A nanobody against an Aeromicrobium endonuclease/exonuclease/phosphatase domain-containing protein

The surface this nanobody covers is one face of a helix, flanked by two loops. One loop offers an aromatic ring and backbone groups for hydrogen bonding, and the other carries charged side chains. They belong to an endonuclease/exonuclease/phosphatase domain-containing protein from Aeromicrobium. All structures and effects on binding described here are computed rather than measured.

Target sequence: MSAIFRLGFKNVLGSNWTRTHHRWPGRAEMLEREMHAPGGMQASVYFLVEVNRRAERRSLAHILPRWEVARSRHGHNDGYSDPAVHRLLETHEHPLGTFTRQQRHVLIARYEHVATGLEWVAATTHLSSSVHTTPEKAEASRQLQATRLVELCAEHAVDVVAADINNIAVRADTPRGILEAAGYTDWRAATDVQDVDVDVHHRIGEPLKRNGRHLDAIYLGPRVTAIDGRVQMTEPDSSDHLGLVCTVAISPR

Starting nanobody: QLQLVESGGGLVQAGGSMRLSCAASGTKLGNIVGWHRQAPGKQRELVARILFNFIIYDDSVKGRFTISRDNTKNTVYLQMNSLKVEDTAVYYCAAAILIDKEELIYEEYWGQGTQVTVSS

The two are predicted to dock like this:
Amino acid sequence: MSAIFRLGFKNVLGSNWTRTHHRWPGRAEMLEREMHAPGGMQASVYFLVEVNRRAERRSLAHILPRWEVARSRHGHNDGYSDPAVHRLLETHEHPLGTFTRQQRHVLIARYEHVATGLEWVAATTHLSSSVHTTPEKAEASRQLQATRLVELCAEHAVDVVAADINNIAVRADTPRGILEAAGYTDWRAATDVQDVDVDVHHRIGEPLKRNGRHLDAIYLGPRVTAIDGRVQMTEPDSSDHLGLVCTVAISPR
Amino acid sequence: QLQLVESGGGLVQAGGSMRLSCAASGTKLGNIVGWHRQAPGKQRELVARILFNFIIYDDSVKGRFTISRDNTKNTVYLQMNSLKVEDTAVYYCAAAILIDKEELIYEEYWGQGTQVTVSS
């Protein structure tokens, strides 16, 4: 019997901006609506990156009361799961390596799907950006990080990778190419994704662009079927990244 | 300190083969070694890299080039087959040394490069 549920991924931009309308307290209210309002994400598990500060975690605890938290210690990556749907079994965090001193970690969480008893594993990460470094070093770091990621995914039998991979191109030497060579399928190839042409990264307060540029990704292992997906557009100013929402069916091993 | 010295470059006709060597001295090569190249007027680009148990090739050389290493000789190789004029570049050996074990922070060291020229 397959475990069927909806998952969400979002880079929440846990930064304190100086402009009042873009600061975290106001964006937290938008995120609450994005998660809960009719037409919102309404997932049973959220994988979030850039959860940078205690204030963001406190807001998330109010938005998702009594949810279980797979919490990273270093990587600012958290998994929030509804205990009525998923029981959190284990949490692991590993450094991925870097040439740029931008420290990146993967969070790996193992769950039991309550209704079926089926265990499943997620990996969540945020790969290096080009900020404050050369493109060559950033690319080398992402390549190292993606290689370590797929090794850890194999070790932990990861079913779902939900990440800000800071990579668009699919080549053998890119994170997307490395994930695909390791047997993971891009969610956009696995199902029709609503609003897939919308750029996931944008400037808060500006009109969304539709060039199909996705720095964020959901990658699915071989026992995962994607039922549907969408780019979540209901609260575009909650972050400079839009949320990704995917309904999955995970088959027994 | 780790020092890297490339050898084996030179002139070769298109369709030919060439093997580059990179001898390391001063310390033992770690788990991350590779070859890069820089053509005139272009940015330096990755050719091939060994990352622990993974080997990664740039798409333009996959199937034609093979990276390998011999740990007993502390040496990295690049076998280049079916060479094209577009492969003309200075080829650099690179190796990474782990400088922070807890955070897995690496620093790259580079050789001086060896010229490969492919004529038509």

Residues are numbered sequentially along each chain, not by an antibody scheme. At the start, the binder's CDR2 lies against the helix bearing target Gln143, Leu144 and Thr147, and reaches target Asp173 in the charged loop. CDR3 runs along the other loop, bonding to the backbone of target Thr98 and gathering around target Phe99. Each candidate is compared with the baseline, the best design so far.

The first candidate carries I105L in CDR3 and is predicted to outperform the starting design. Isoleucine rests on target Arg101 and Gln103, whereas leucine keeps Arg101 and meets Thr98 and Phe99. Binder Glu103 also stops packing against target Gln103. Moving the side-chain branch one carbon outward appears to suit the middle of this loop, and Leu105 enters the baseline.

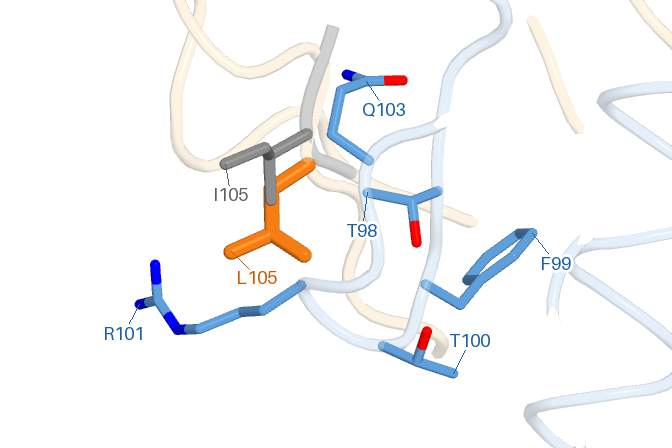
I105L, with the old side chain in gray, the new one in orange, and target Thr98, Phe99, Arg101 and Gln103 in blue. The close-ups each come from a single predicted structure, whose polar contacts are dashed; the text goes by what most predictions agree on, which may be fewer bonds.

With E107W in CDR3, the binder is expected to grip the target far worse. The glutamate only grazes target Phe99, and the tryptophan variant cannot be placed reliably on the target. The large indole may lack room, but there are no dependable contacts to confirm this. Glu107 stays.

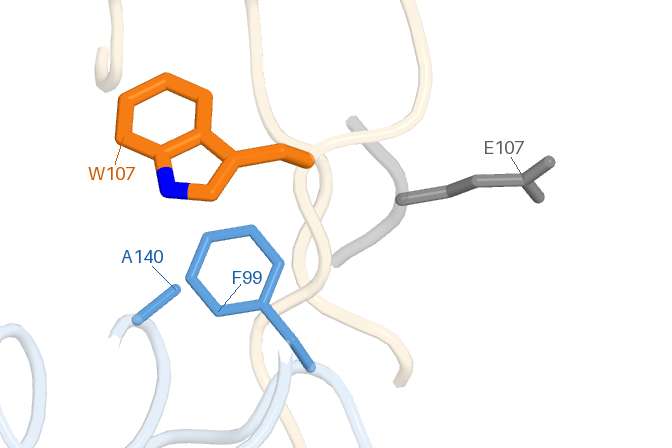
E107W laid onto the earlier design's pose, near target Phe99 and Ala140.

The I32L variant, altered in CDR1, is predicted to suffer a large loss of affinity. Isoleucine makes only marginal contact with target Leu144, yet its isomer leaves the binding mode uncertain. So slight a contact does not explain the result, which may reflect how the side chain fits within the nanobody. Ile32 is retained.

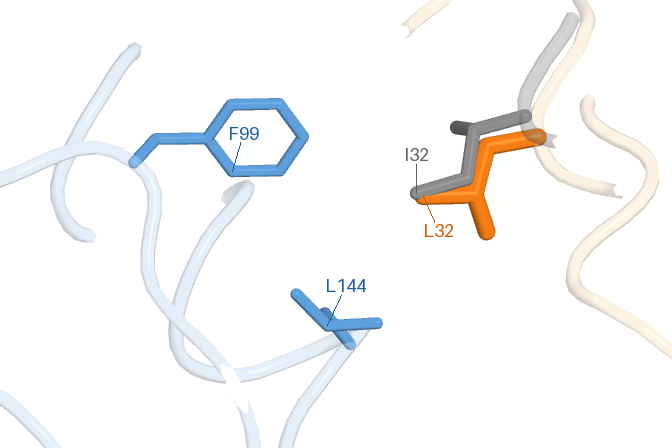
I32L beside target Phe99 and Leu144.

Assessed with L105T, the binder underperforms the baseline in the prediction. Leucine lies against target Thr98, Phe99 and Arg101, while the threonine variant yields no trustworthy arrangement. A shorter, polar side chain probably cannot cover the same stretch of loop, and Leu105 remains.

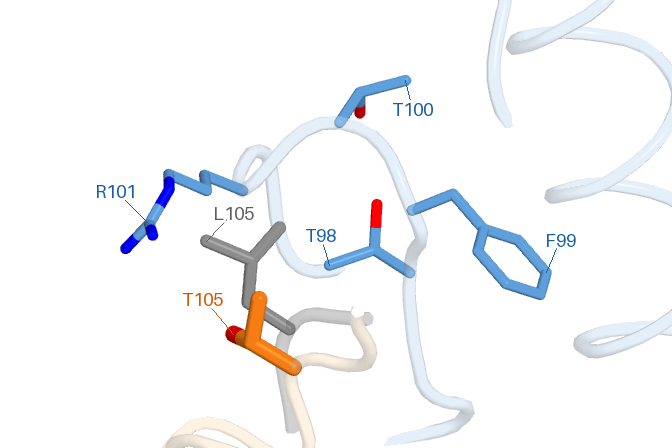
L105T along the target loop from Thr98 to Arg101.

With I32M, the modelled grip is weaker. Methionine presses on target Leu144, which isoleucine only brushes, and binder Phe52 gains contact with target Leu144 and Thr147. However, binder Arg44 loses a salt bridge to target Glu136, and binder Ile56 parts from target Gln143. These losses may outweigh the closer local packing, and the substitution is dropped.

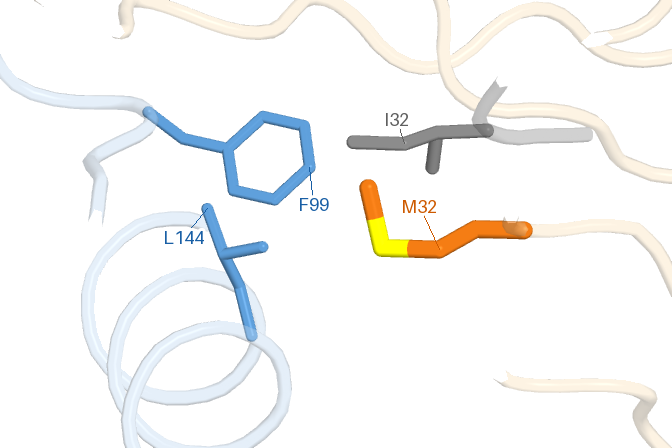
I32M with target Phe99 and Leu144.

The L51I variant, in CDR2, is expected to gain affinity. Both isomers touch target Gln143, Leu144 and Thr147, so the contacts do not account for the difference. Isoleucine branches next to the backbone and may hold a suitable shape against the helix more readily. Ile51 joins the baseline.

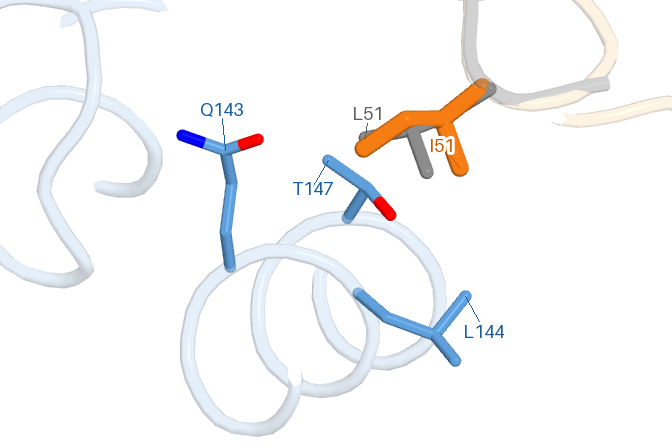
L51I against target Gln143, Leu144 and Thr147.

A candidate with L105I is computed to underperform the baseline. Restoring the original residue keeps the contact with target Arg101 but gives up Thr98 and Phe99. This supports the inference that leucine's value lies in reaching those residues, and Leu105 is kept.

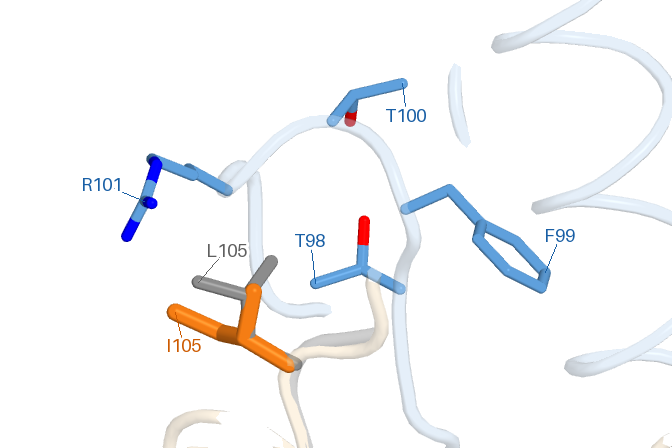
L105I beside target Thr98, Phe99, Thr100 and Arg101.

With F54W in CDR2, the predicted grip is about the same. Phenylalanine covers target Thr147, Val150 and Glu151. Tryptophan keeps Thr147 and Val150, leaves Glu151 and extends to target Ile178, Ala181 and Ala182. The site seems to accommodate a larger ring without rewarding it, so the baseline keeps Phe54.

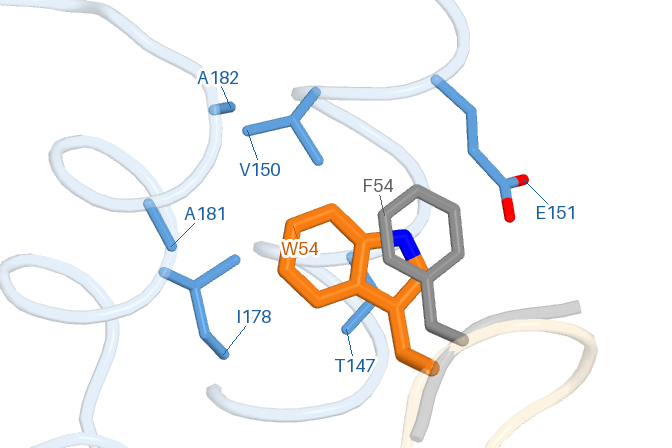
F54W among target Thr147, Val150, Glu151, Ile178, Ala181 and Ala182.

The R49Y variant, also in CDR2, is predicted to lose a great deal of affinity. Arginine both lies against target Gln143 and hydrogen-bonds to it, whereas no reliable complex emerges with tyrosine. A rigid phenol probably cannot reproduce the reach and bonding geometry of arginine's flexible chain and guanidinium group. Arg49 stays.

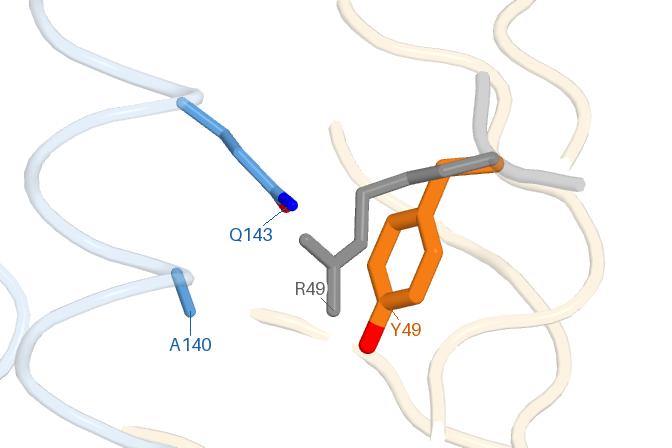
R49Y near target Ala140 and Gln143.

Assessed again, now alongside Ile51, I32M gives a binder expected to underperform the baseline. Here isoleucine already packs against target Leu144. Methionine keeps that contact and adds target Phe99, while binder Ile56 picks up target Ala172. The added contacts do not explain the decline, though ordering a flexible methionine may carry a cost. Ile32 remains.

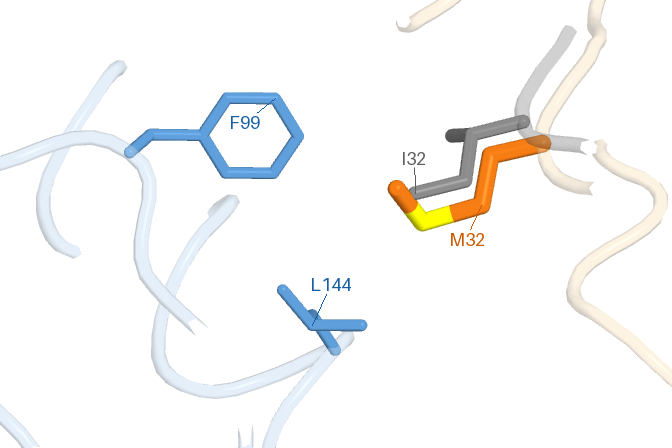
I32M in the Ile51 background, with target Phe99 and Leu144.

With E108T in CDR3, the binder is predicted to grip the target better. Glutamate sits against target Phe99, and threonine scarcely reaches it. The benefit may come from removing a carboxylate from beside a nonpolar ring, where it would give up water with little compensation. Thr108 is carried forward.

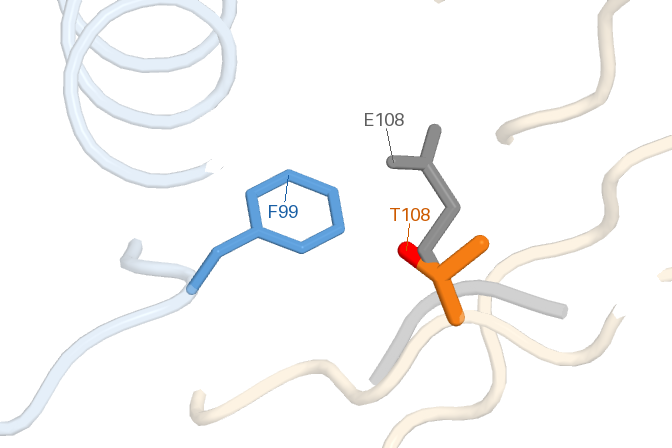
E108T next to target Phe99.

The T108D variant is computed to lose affinity by a wide margin. Aspartate restores the packing against target Phe99 that threonine largely avoids, and it also restores the negative charge. Both acidic residues thus fare worse than threonine, which suggests that this contact is a liability when it brings a carboxylate to the ring. The baseline keeps Thr108.

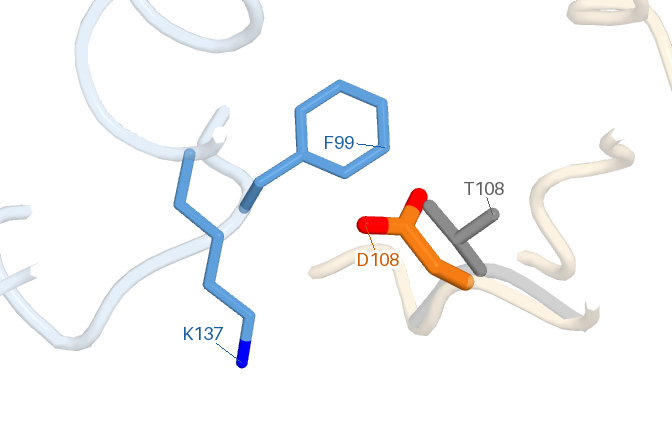
T108D with target Phe99 and Lys137.

The candidate carrying L104S in CDR3 falls below the baseline in predicted binding. Serine preserves the backbone hydrogen bond to target Thr98 but loses leucine's contacts with target Pro95 and Gly97. Binder Asp59 also comes away from target Arg171. The backbone pairing appears to benefit from nonpolar packing beside it, and Leu104 is retained.

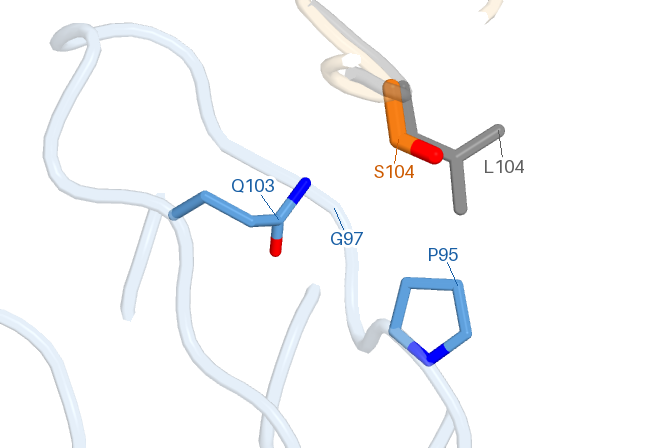
L104S near target Pro95, Gly97 and Gln103.

With F54V, the binder is expected to hold the target less well. In this baseline phenylalanine spans target Thr147 and Val150, while valine reaches only Thr147. Since tryptophan is tolerated, the position seems to need enough bulk to bridge neighbouring turns of the helix. Phe54 stays.

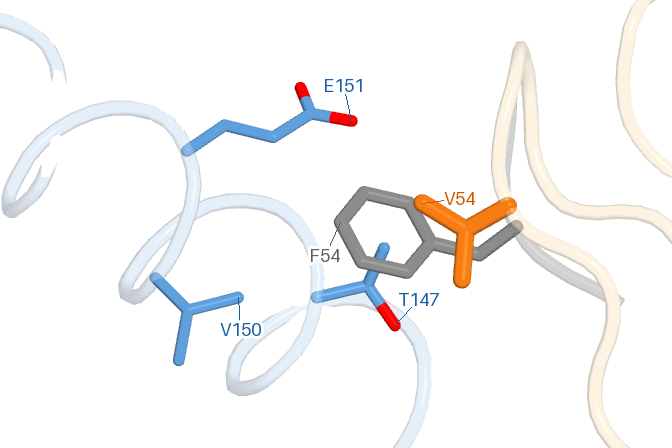
F54V against target Thr147, Val150 and Glu151.

The I56Q variant, in CDR2, shows a steep fall in predicted affinity. Isoleucine fits among target Gln143, Asp173 and Ile178, but with glutamine the binder's placement is uncertain. Despite its polar members, this site may present mainly carbon surfaces, which would suit an amide poorly. The substitution is set aside.

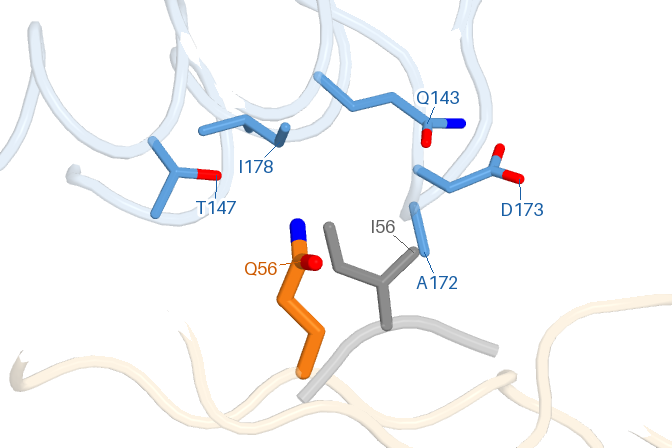
I56Q among target Gln143, Thr147, Ala172, Asp173 and Ile178.

Assessed with I56L, the binder is predicted to outperform the baseline by far. Leucine meets the same target residues as isoleucine: Gln143, Asp173 and Ile178. Elsewhere, binder Arg49 gains contact with target Ala140, and binder Ile51 leaves target Thr147. These shifts hint at a better seating of CDR2 but do not explain the size of the gain. Leu56 enters the baseline.

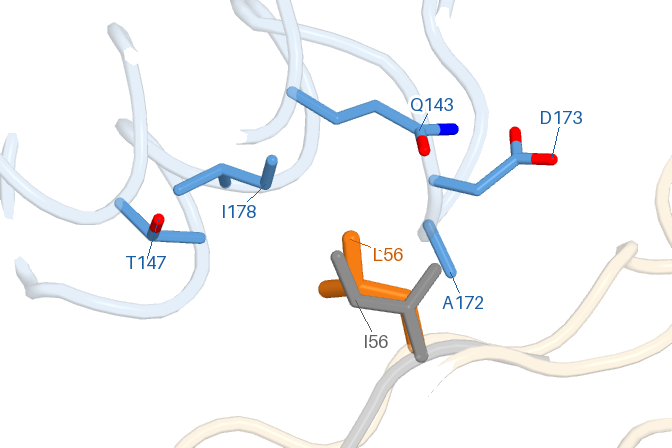
I56L among target Gln143, Thr147, Ala172, Asp173 and Ile178.

The best design overall combines L51I, I56L, I105L and E108T. It is predicted to bind far better than the starting nanobody, and its interface is modelled with confidence.

Final nanobody: QLQLVESGGGLVQAGGSMRLSCAASGTKLGNIVGWHRQAPGKQRELVARIIFNFILYDDSVKGRFTISRDNTKNTVYLQMNSLKVEDTAVYYCAAAILIDKEELLYETYWGQGTQVTVSS

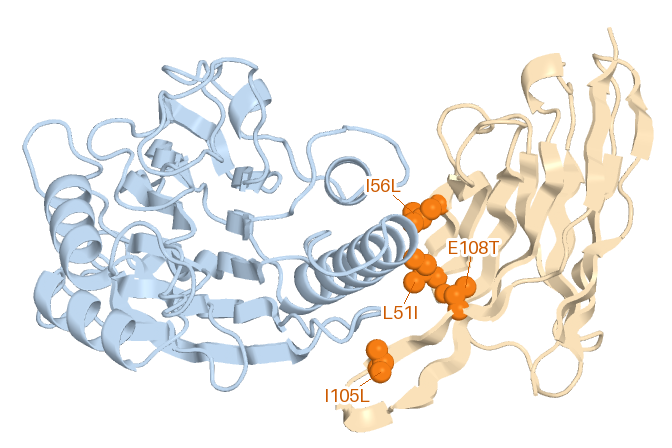
The whole final complex, with the target in pale blue, the binder in pale orange and the side chains that differ from the start as orange spheres.

On the target's helix and charged loop, the predictions favor precisely shaped nonpolar side chains beside a polar anchor. Binder Arg49 supplies the hydrogen bond to target Gln143, with isoleucine preferred at binder position 51 and leucine at 56. Binder position 54 does best with an aromatic ring that spans target Thr147 and Val150.

Along the loop bearing target Phe99, the favored design pairs the backbones of binder Leu104 and Tyr106 with target Thr98. It has leucine at binder positions 104 and 105, isoleucine at 32 and a small, neutral threonine at 108.

The predictions disfavor acidic residues at binder position 108, polar replacements at 56, 104 and 105, valine at 54, tyrosine at 49, tryptophan at 107, and leucine or methionine at 32. Added contacts alone are a poor guide on this surface, and the choice between leucine and isoleucine has to be made position by position.